# Fitting a minibinder to an aromatic patch and its neighbouring backbone

How does one small protein cover a cluster of oily side chains while also fitting against exposed, polar backbone? That was the problem at this site on an iron-sulfur cluster biosynthesis family protein from Amphibacillus. All structures and outcomes here are computer predictions, untested by experiment.

The target: MKLIIDSQATARLKSYQTEAKPYLLLYFDSSGCQCTVTGTPTLRFTAKVEKSYHIVEQANFCVYISDFDQMFFEDVVELKDLAYGFKLTSPSGLLNPMIPNQHLLNENEKVVKANEKI

The starting minibinder, 84 residues long: GSAARESLAQAERRARRIAEKFRARGYTPEISSVSRDGNDLSIFTVVLRLSKDGKPTTMRITIRKDGDPPKYVVIDARNEEAAQ

The target's Phe68, Met71 and Phe72 formed a helical patch, met by the binder's first helix and by its strand residues Leu50, Met59 and Ile61. The binder's fourth strand ran past target Val37, Thr38 and Gly39, and the loop before it reached target Phe28, Ser92 and Gly93. Each mutant was compared with the parent sequence, meaning the best design up to that point.

## 1. Y27L

The Y27L mutant was predicted to underperform the parent sequence. Binder Tyr27, in a loop, had rested against target Phe68, and with leucine the complex could not be modelled with confidence. The shorter, nonaromatic side chain may have been a poor partner for that ring.

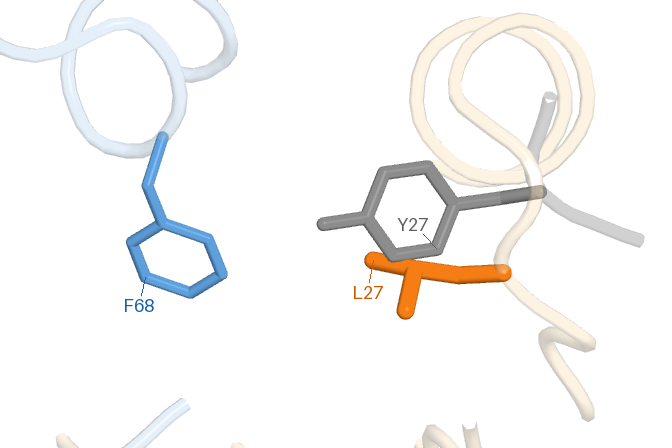
Y27L beside target Phe68, with the old side chain in gray, the new one in orange and the target in blue. The close-ups each come from a single predicted structure, whose polar contacts are dashed; the description keeps to bonds found in a majority of the models.

## 2. V74E

With V74E, the binder was expected to bind far less strongly. Its loop residue Val74 had leaned on target Phe28, and the mutant found no reliable placement. Burying a carboxylate against a phenyl ring probably meant shedding water with nothing in return.

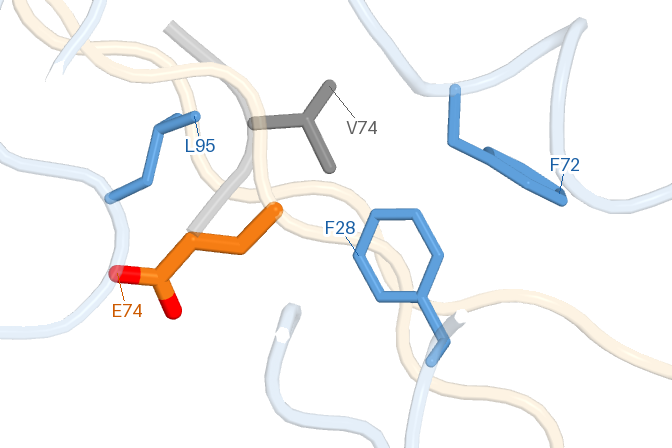
V74E laid onto the parent's pose, with target Phe28, Phe72 and Leu95.

## 3. D66E

Modelling D66E suggested essentially unchanged binding. The longer loop side chain kept its contact with target Gly93 and added a hydrogen bond to the backbone of target Leu94, while binder Arg25 lost its packing against target Asp67. The extra bond brought no net advantage.

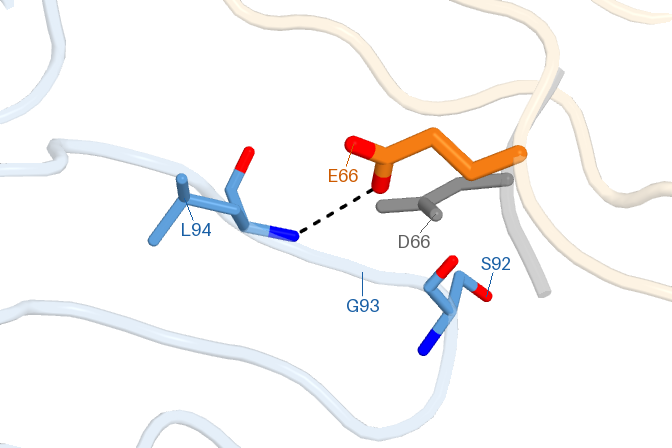
D66E with target Ser92, Gly93 and Leu94.

## 4. K71G

The predicted effect of K71G was stronger binding. Lysine in this binder loop had lain against target Ser92, which glycine only grazed. Binder Val73 gained contact with target Gly93, though binder Arg25 lost its packing against target Asp67. Removing the long side chain may have let the loop settle more comfortably. K71G entered the parent sequence.

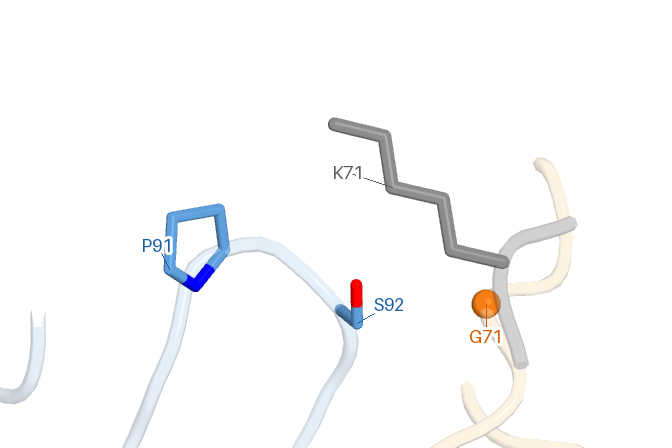
K71G with target Pro91 and Ser92.

## 5. K21P

Under K21P, the modelled interaction was strongly disfavoured. Binder Lys21 had contacted target Met71 from the first helix, and the mutant gave no trustworthy complex. Proline lacks the amide hydrogen that helical bonding needs, so it probably distorted the helix facing the aromatic patch.

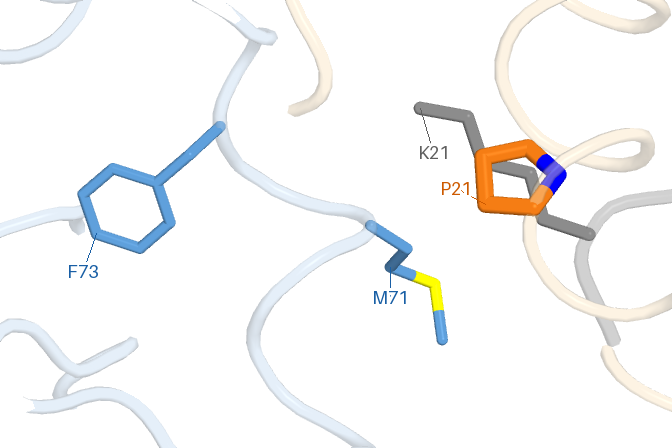
K21P with target Met71 and Phe73.

## 6. D76G

D76G was predicted to be a large improvement. Aspartate in the binder's fourth strand had pressed against target Gly39, whereas glycine only brushed target Phe28, Thr38 and Gly39. No new contact explained the gain. Plausibly, it came from removing bulk and charge where the two backbones approached each other. D76G was carried forward with K71G.

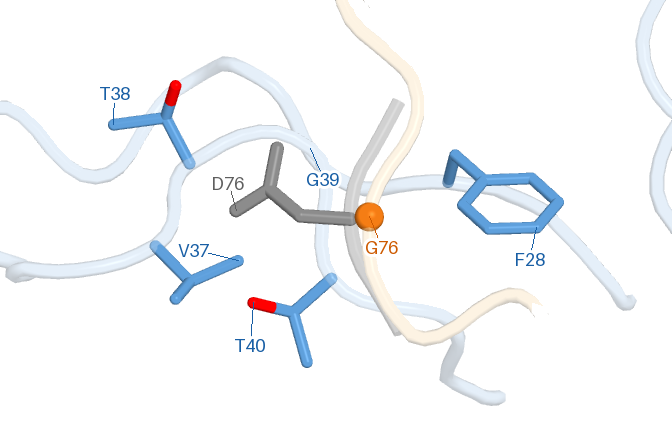
D76G with target Phe28 and Val37 through Thr40.

## 7. T62V

The T62V mutant was computed to perform like the parent sequence. Neither residue made lasting contact with the target from the binder's third strand, so exchanging a hydroxyl for a methyl apparently mattered little.

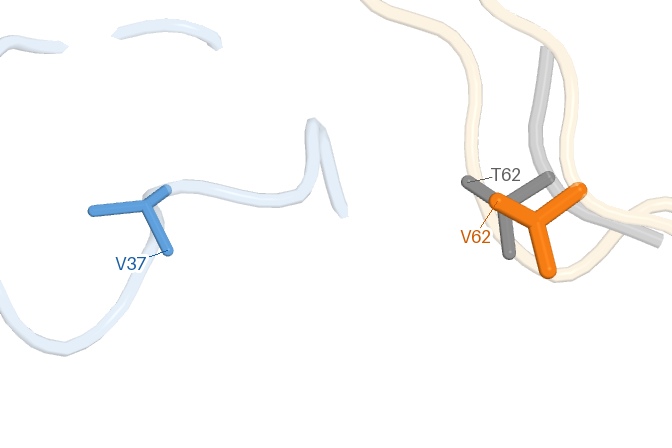
T62V with target Val37.

## 8. I18M

With I18M, the binder was expected to bind about as strongly. Both side chains reached from the first helix to target Phe72, suggesting that this spot accepted more than one hydrophobic shape.

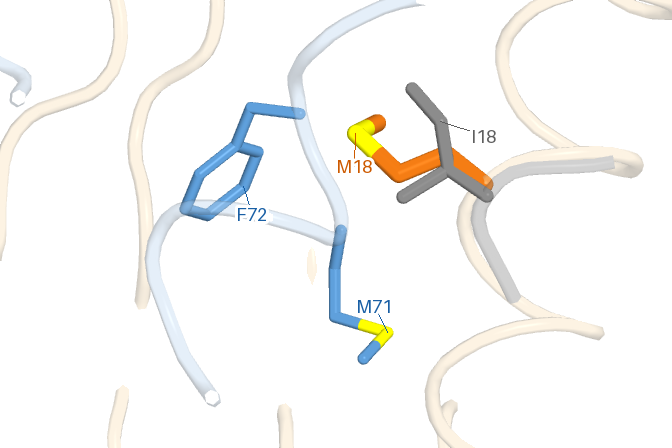
I18M with target Met71 and Phe72.

## 9. V73P

Modelling V73P suggested better binding. Proline kept the binder loop against target Ser92 and Gly93 but gave up valine's contact with target Leu95. Binder Thr62 and Ile75 now met target Val37, and binder Arg14 formed a hydrogen bond to target Ser92, while binder Asp66 lost contact with target Gly93. The compact residue may have helped the neighbouring strands seat themselves. V73P joined the parent sequence.

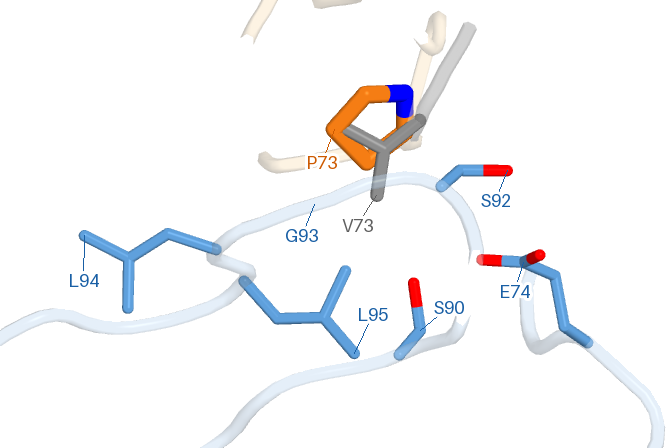
V73P with target residues including Ser92, Gly93 and Leu95.

## 10. A82Y

A82Y left predicted binding neither stronger nor weaker. Alanine near the binder's C-terminus had no consistent partner, while tyrosine reached target Lys117. That peripheral contact seemed to be worth little.

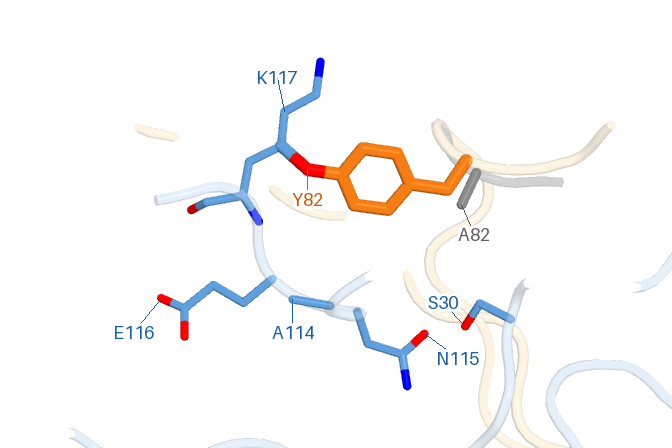
A82Y with target Ser30 and Ala114 through Lys117.

## 11. Y72N

Under Y72N, the computed interaction was heavily disfavoured, and the binder's position became uncertain. Its loop residue Tyr72 had only skimmed target Ser92, so direct contacts did not explain the loss. The ring may have supported the binder's own structure.

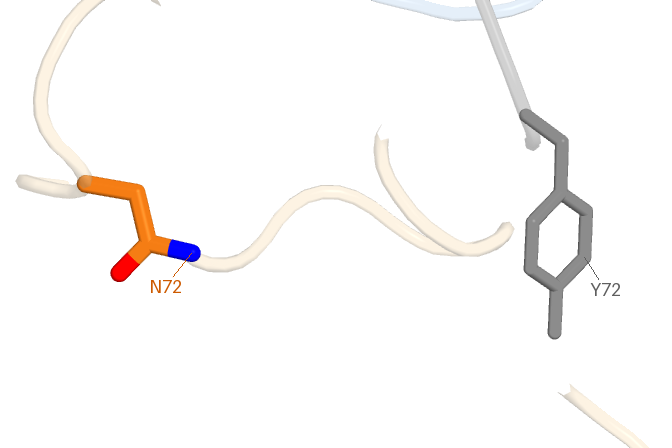
Y72N laid onto the parent's pose, with no target residue close enough to draw.

## 12. P73F

P73F was predicted to be a major setback. Phenylalanine retained the loop's contacts with target Ser92 and Gly93 and added target Glu74, Ser90 and Leu95, but the binder shifted. Its Arg14 traded a hydrogen bond with target Ser92 for one with the backbone of target Phe72, its Val74 also reached Phe72, and its Lys21 formed a salt bridge with target Asp75.

Meanwhile, binder Leu50 came off target Phe68 and binder Thr62 off target Val37. The bulky ring probably levered the binder out of a better fit, despite the added contacts.

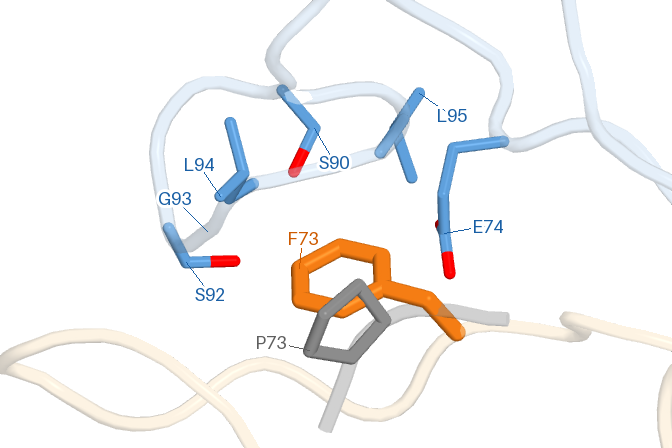
P73F with target Glu74, Ser90 and Ser92 through Leu95.

## 13. P73A

The P73A mutant was predicted to match the parent sequence. Alanine covered target Ser92 and Gly93 as proline had. Binder Asp66 regained target Gly93, and binder Arg14 lost its hydrogen bond to target Ser92. Alongside valine and phenylalanine, this suggested that compactness mattered more here than proline's rigidity. Proline stayed.

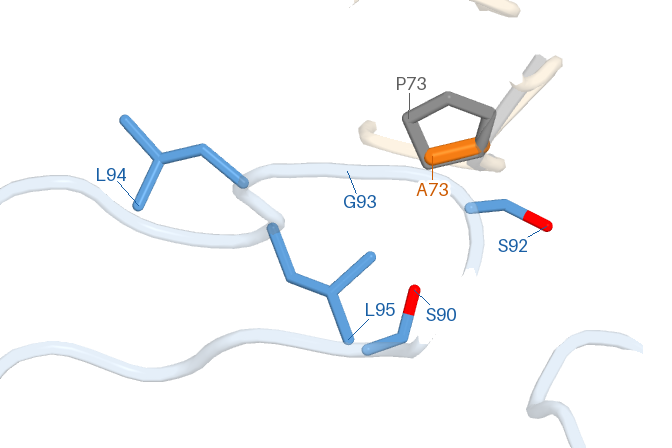
P73A with target Ser90 and Ser92 through Leu95.

## 14. A82T

With A82T, the binder was expected to hold the target about as well as before. Like alanine, threonine made no persistent contact from the binder's tail, which again looked tolerant of change.

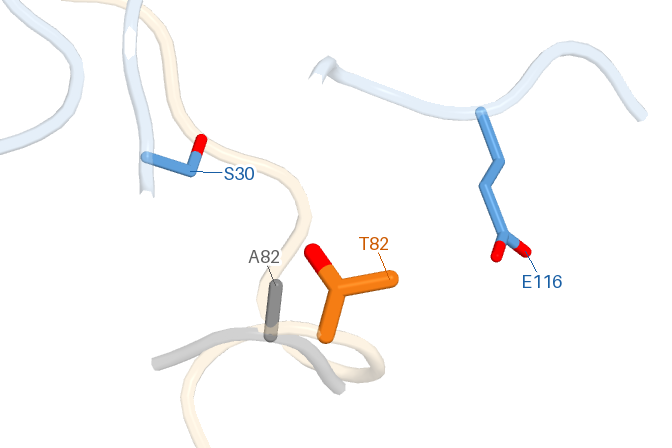
A82T with target Ser30 and Glu116.

## 15. R78M

Modelling R78M suggested much poorer binding. Arg78, in the binder's fourth strand, had lain along target Thr38 and hydrogen bonded to the backbone of target Ser30. The mutant yielded no dependable arrangement, perhaps because methionine's side chain could offer packing but could not donate that bond.

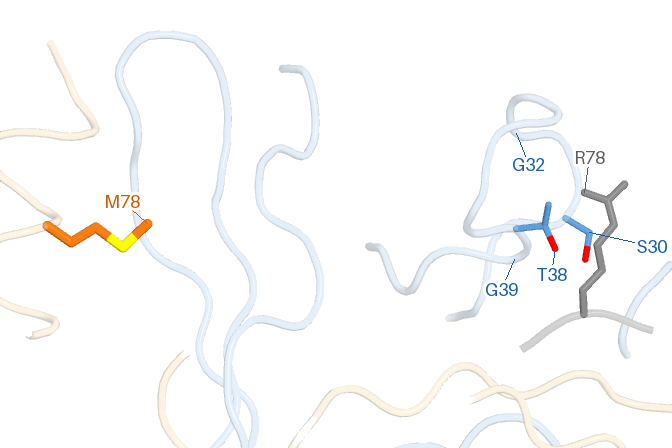
R78M laid onto the parent's pose, with target Ser30, Gly32, Thr38 and Gly39.

## 16. R25S

R25S had little predicted effect on binding. Arginine in the binder's first helix had formed a salt bridge with target Asp67 and rested on target Met71, while serine kept only a glancing contact with Met71. Competition from water may have made that ion pair dispensable.

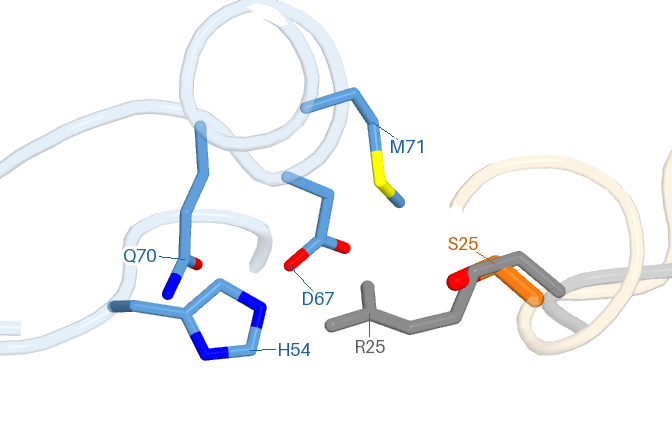
R25S with target His54, Asp67, Gln70 and Met71.

## 17. I75D

Under I75D, the predicted interaction was sharply disfavoured. Ile75 in the binder's fourth strand had sat against target Val37, and no convincing complex emerged with aspartate. The substitution probably both removed hydrophobic packing and weakened the strand, a conformation that aspartate suits poorly.

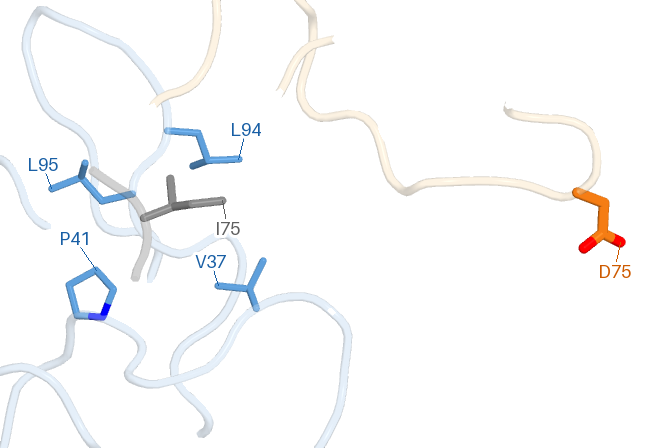
I75D laid onto the parent's pose, with target Val37, Pro41, Leu94 and Leu95.

## 18. F22Y

F22Y was computed to be a large setback. From the first helix, tyrosine still contacted target Phe68, Met71 and Phe72, and it added a hydrogen bond to the Phe68 backbone. Binder Ala77 gained a backbone hydrogen bond with target Thr38, while binder Arg14 lost its bond to target Ser92, a loss tolerated in P73A. These contacts did not account for the drop. Burying a hydroxyl in the oily patch may have cost more than its bond repaid.

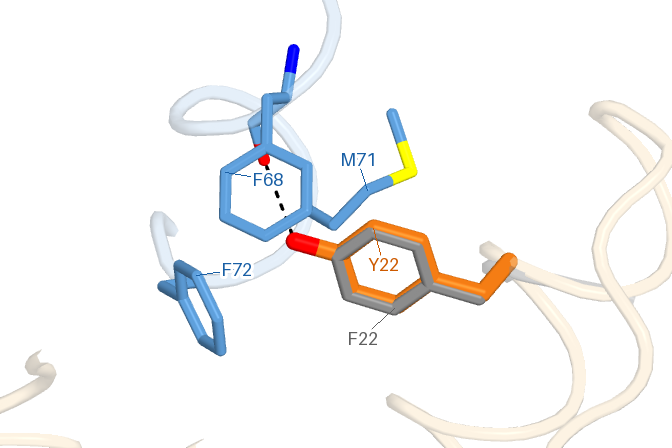
F22Y with target Phe68, Met71 and Phe72.

## 19. R60Q

The R60Q mutant was predicted to perform like the parent sequence. Neither side chain engaged the target steadily from the binder's third strand, which probably explained why losing the charge made little difference.

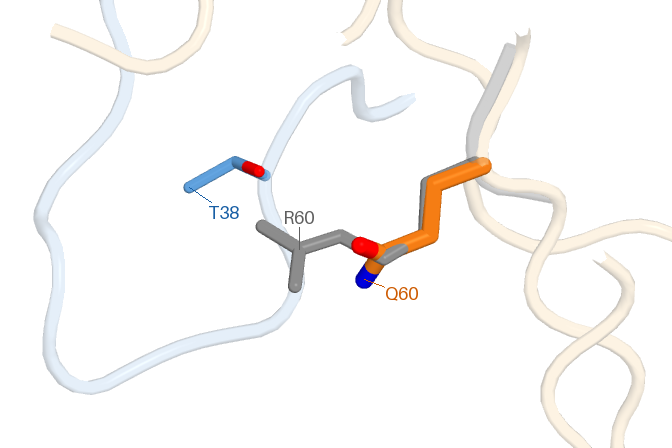
R60Q with target Thr38.

## What this target wants from a binder

The best design was K71G+V73P+D76G, predicted to bind far better than the start and with a confidently modelled interface.

Its sequence: GSAARESLAQAERRARRIAEKFRARGYTPEISSVSRDGNDLSIFTVVLRLSKDGKPTTMRITIRKDGDPPGYPVIGARNEEAAQ

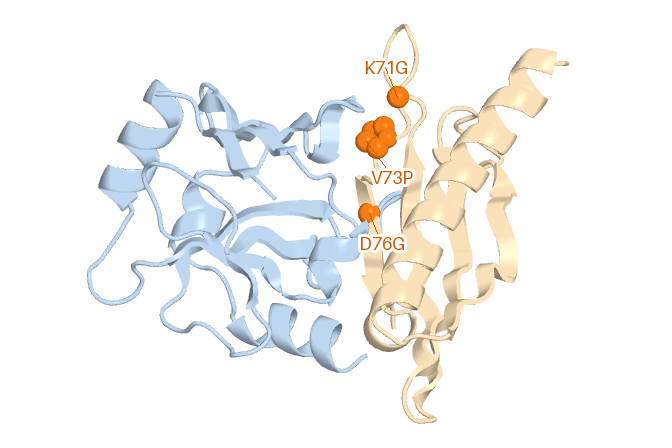
The final complex, with the target in pale blue, the binder in pale orange and the side chains that differ from the start as orange spheres.

The predictions favoured a nonpolar cover for target Phe68, Met71 and Phe72. Binder Phe22 touched all three, supported by Ile18 (where methionine also served) and the untested Leu50, Met59 and Ile61. They also favoured hydrophobic residues at binder positions 74 and 75, against target Phe28 and Val37 respectively. Beside these, binder Ala77 contacted target Phe28 and Phe72 and paired its backbone with target Gly39, while binder Arg78 supplied a hydrogen bond to the target's backbone.

Where the binder passed close to target Gly39, Ser92 and Gly93, the predictions preferred small residues: glycine at binder positions 71 and 76, and proline or alanine at 73. The substitutions tried at binder positions 25, 60, 62, 66 and 82 made little difference.

On the binder, the predictions argued against negative charge at 74 through 76, a bulky ring at 73, a hydroxyl on Phe22, proline at 21, and the tested replacements of Tyr27, Tyr72 and Arg78. Overall, they favoured keeping the hydrophobic contacts intact and trimming the side chains that faced the target's backbone.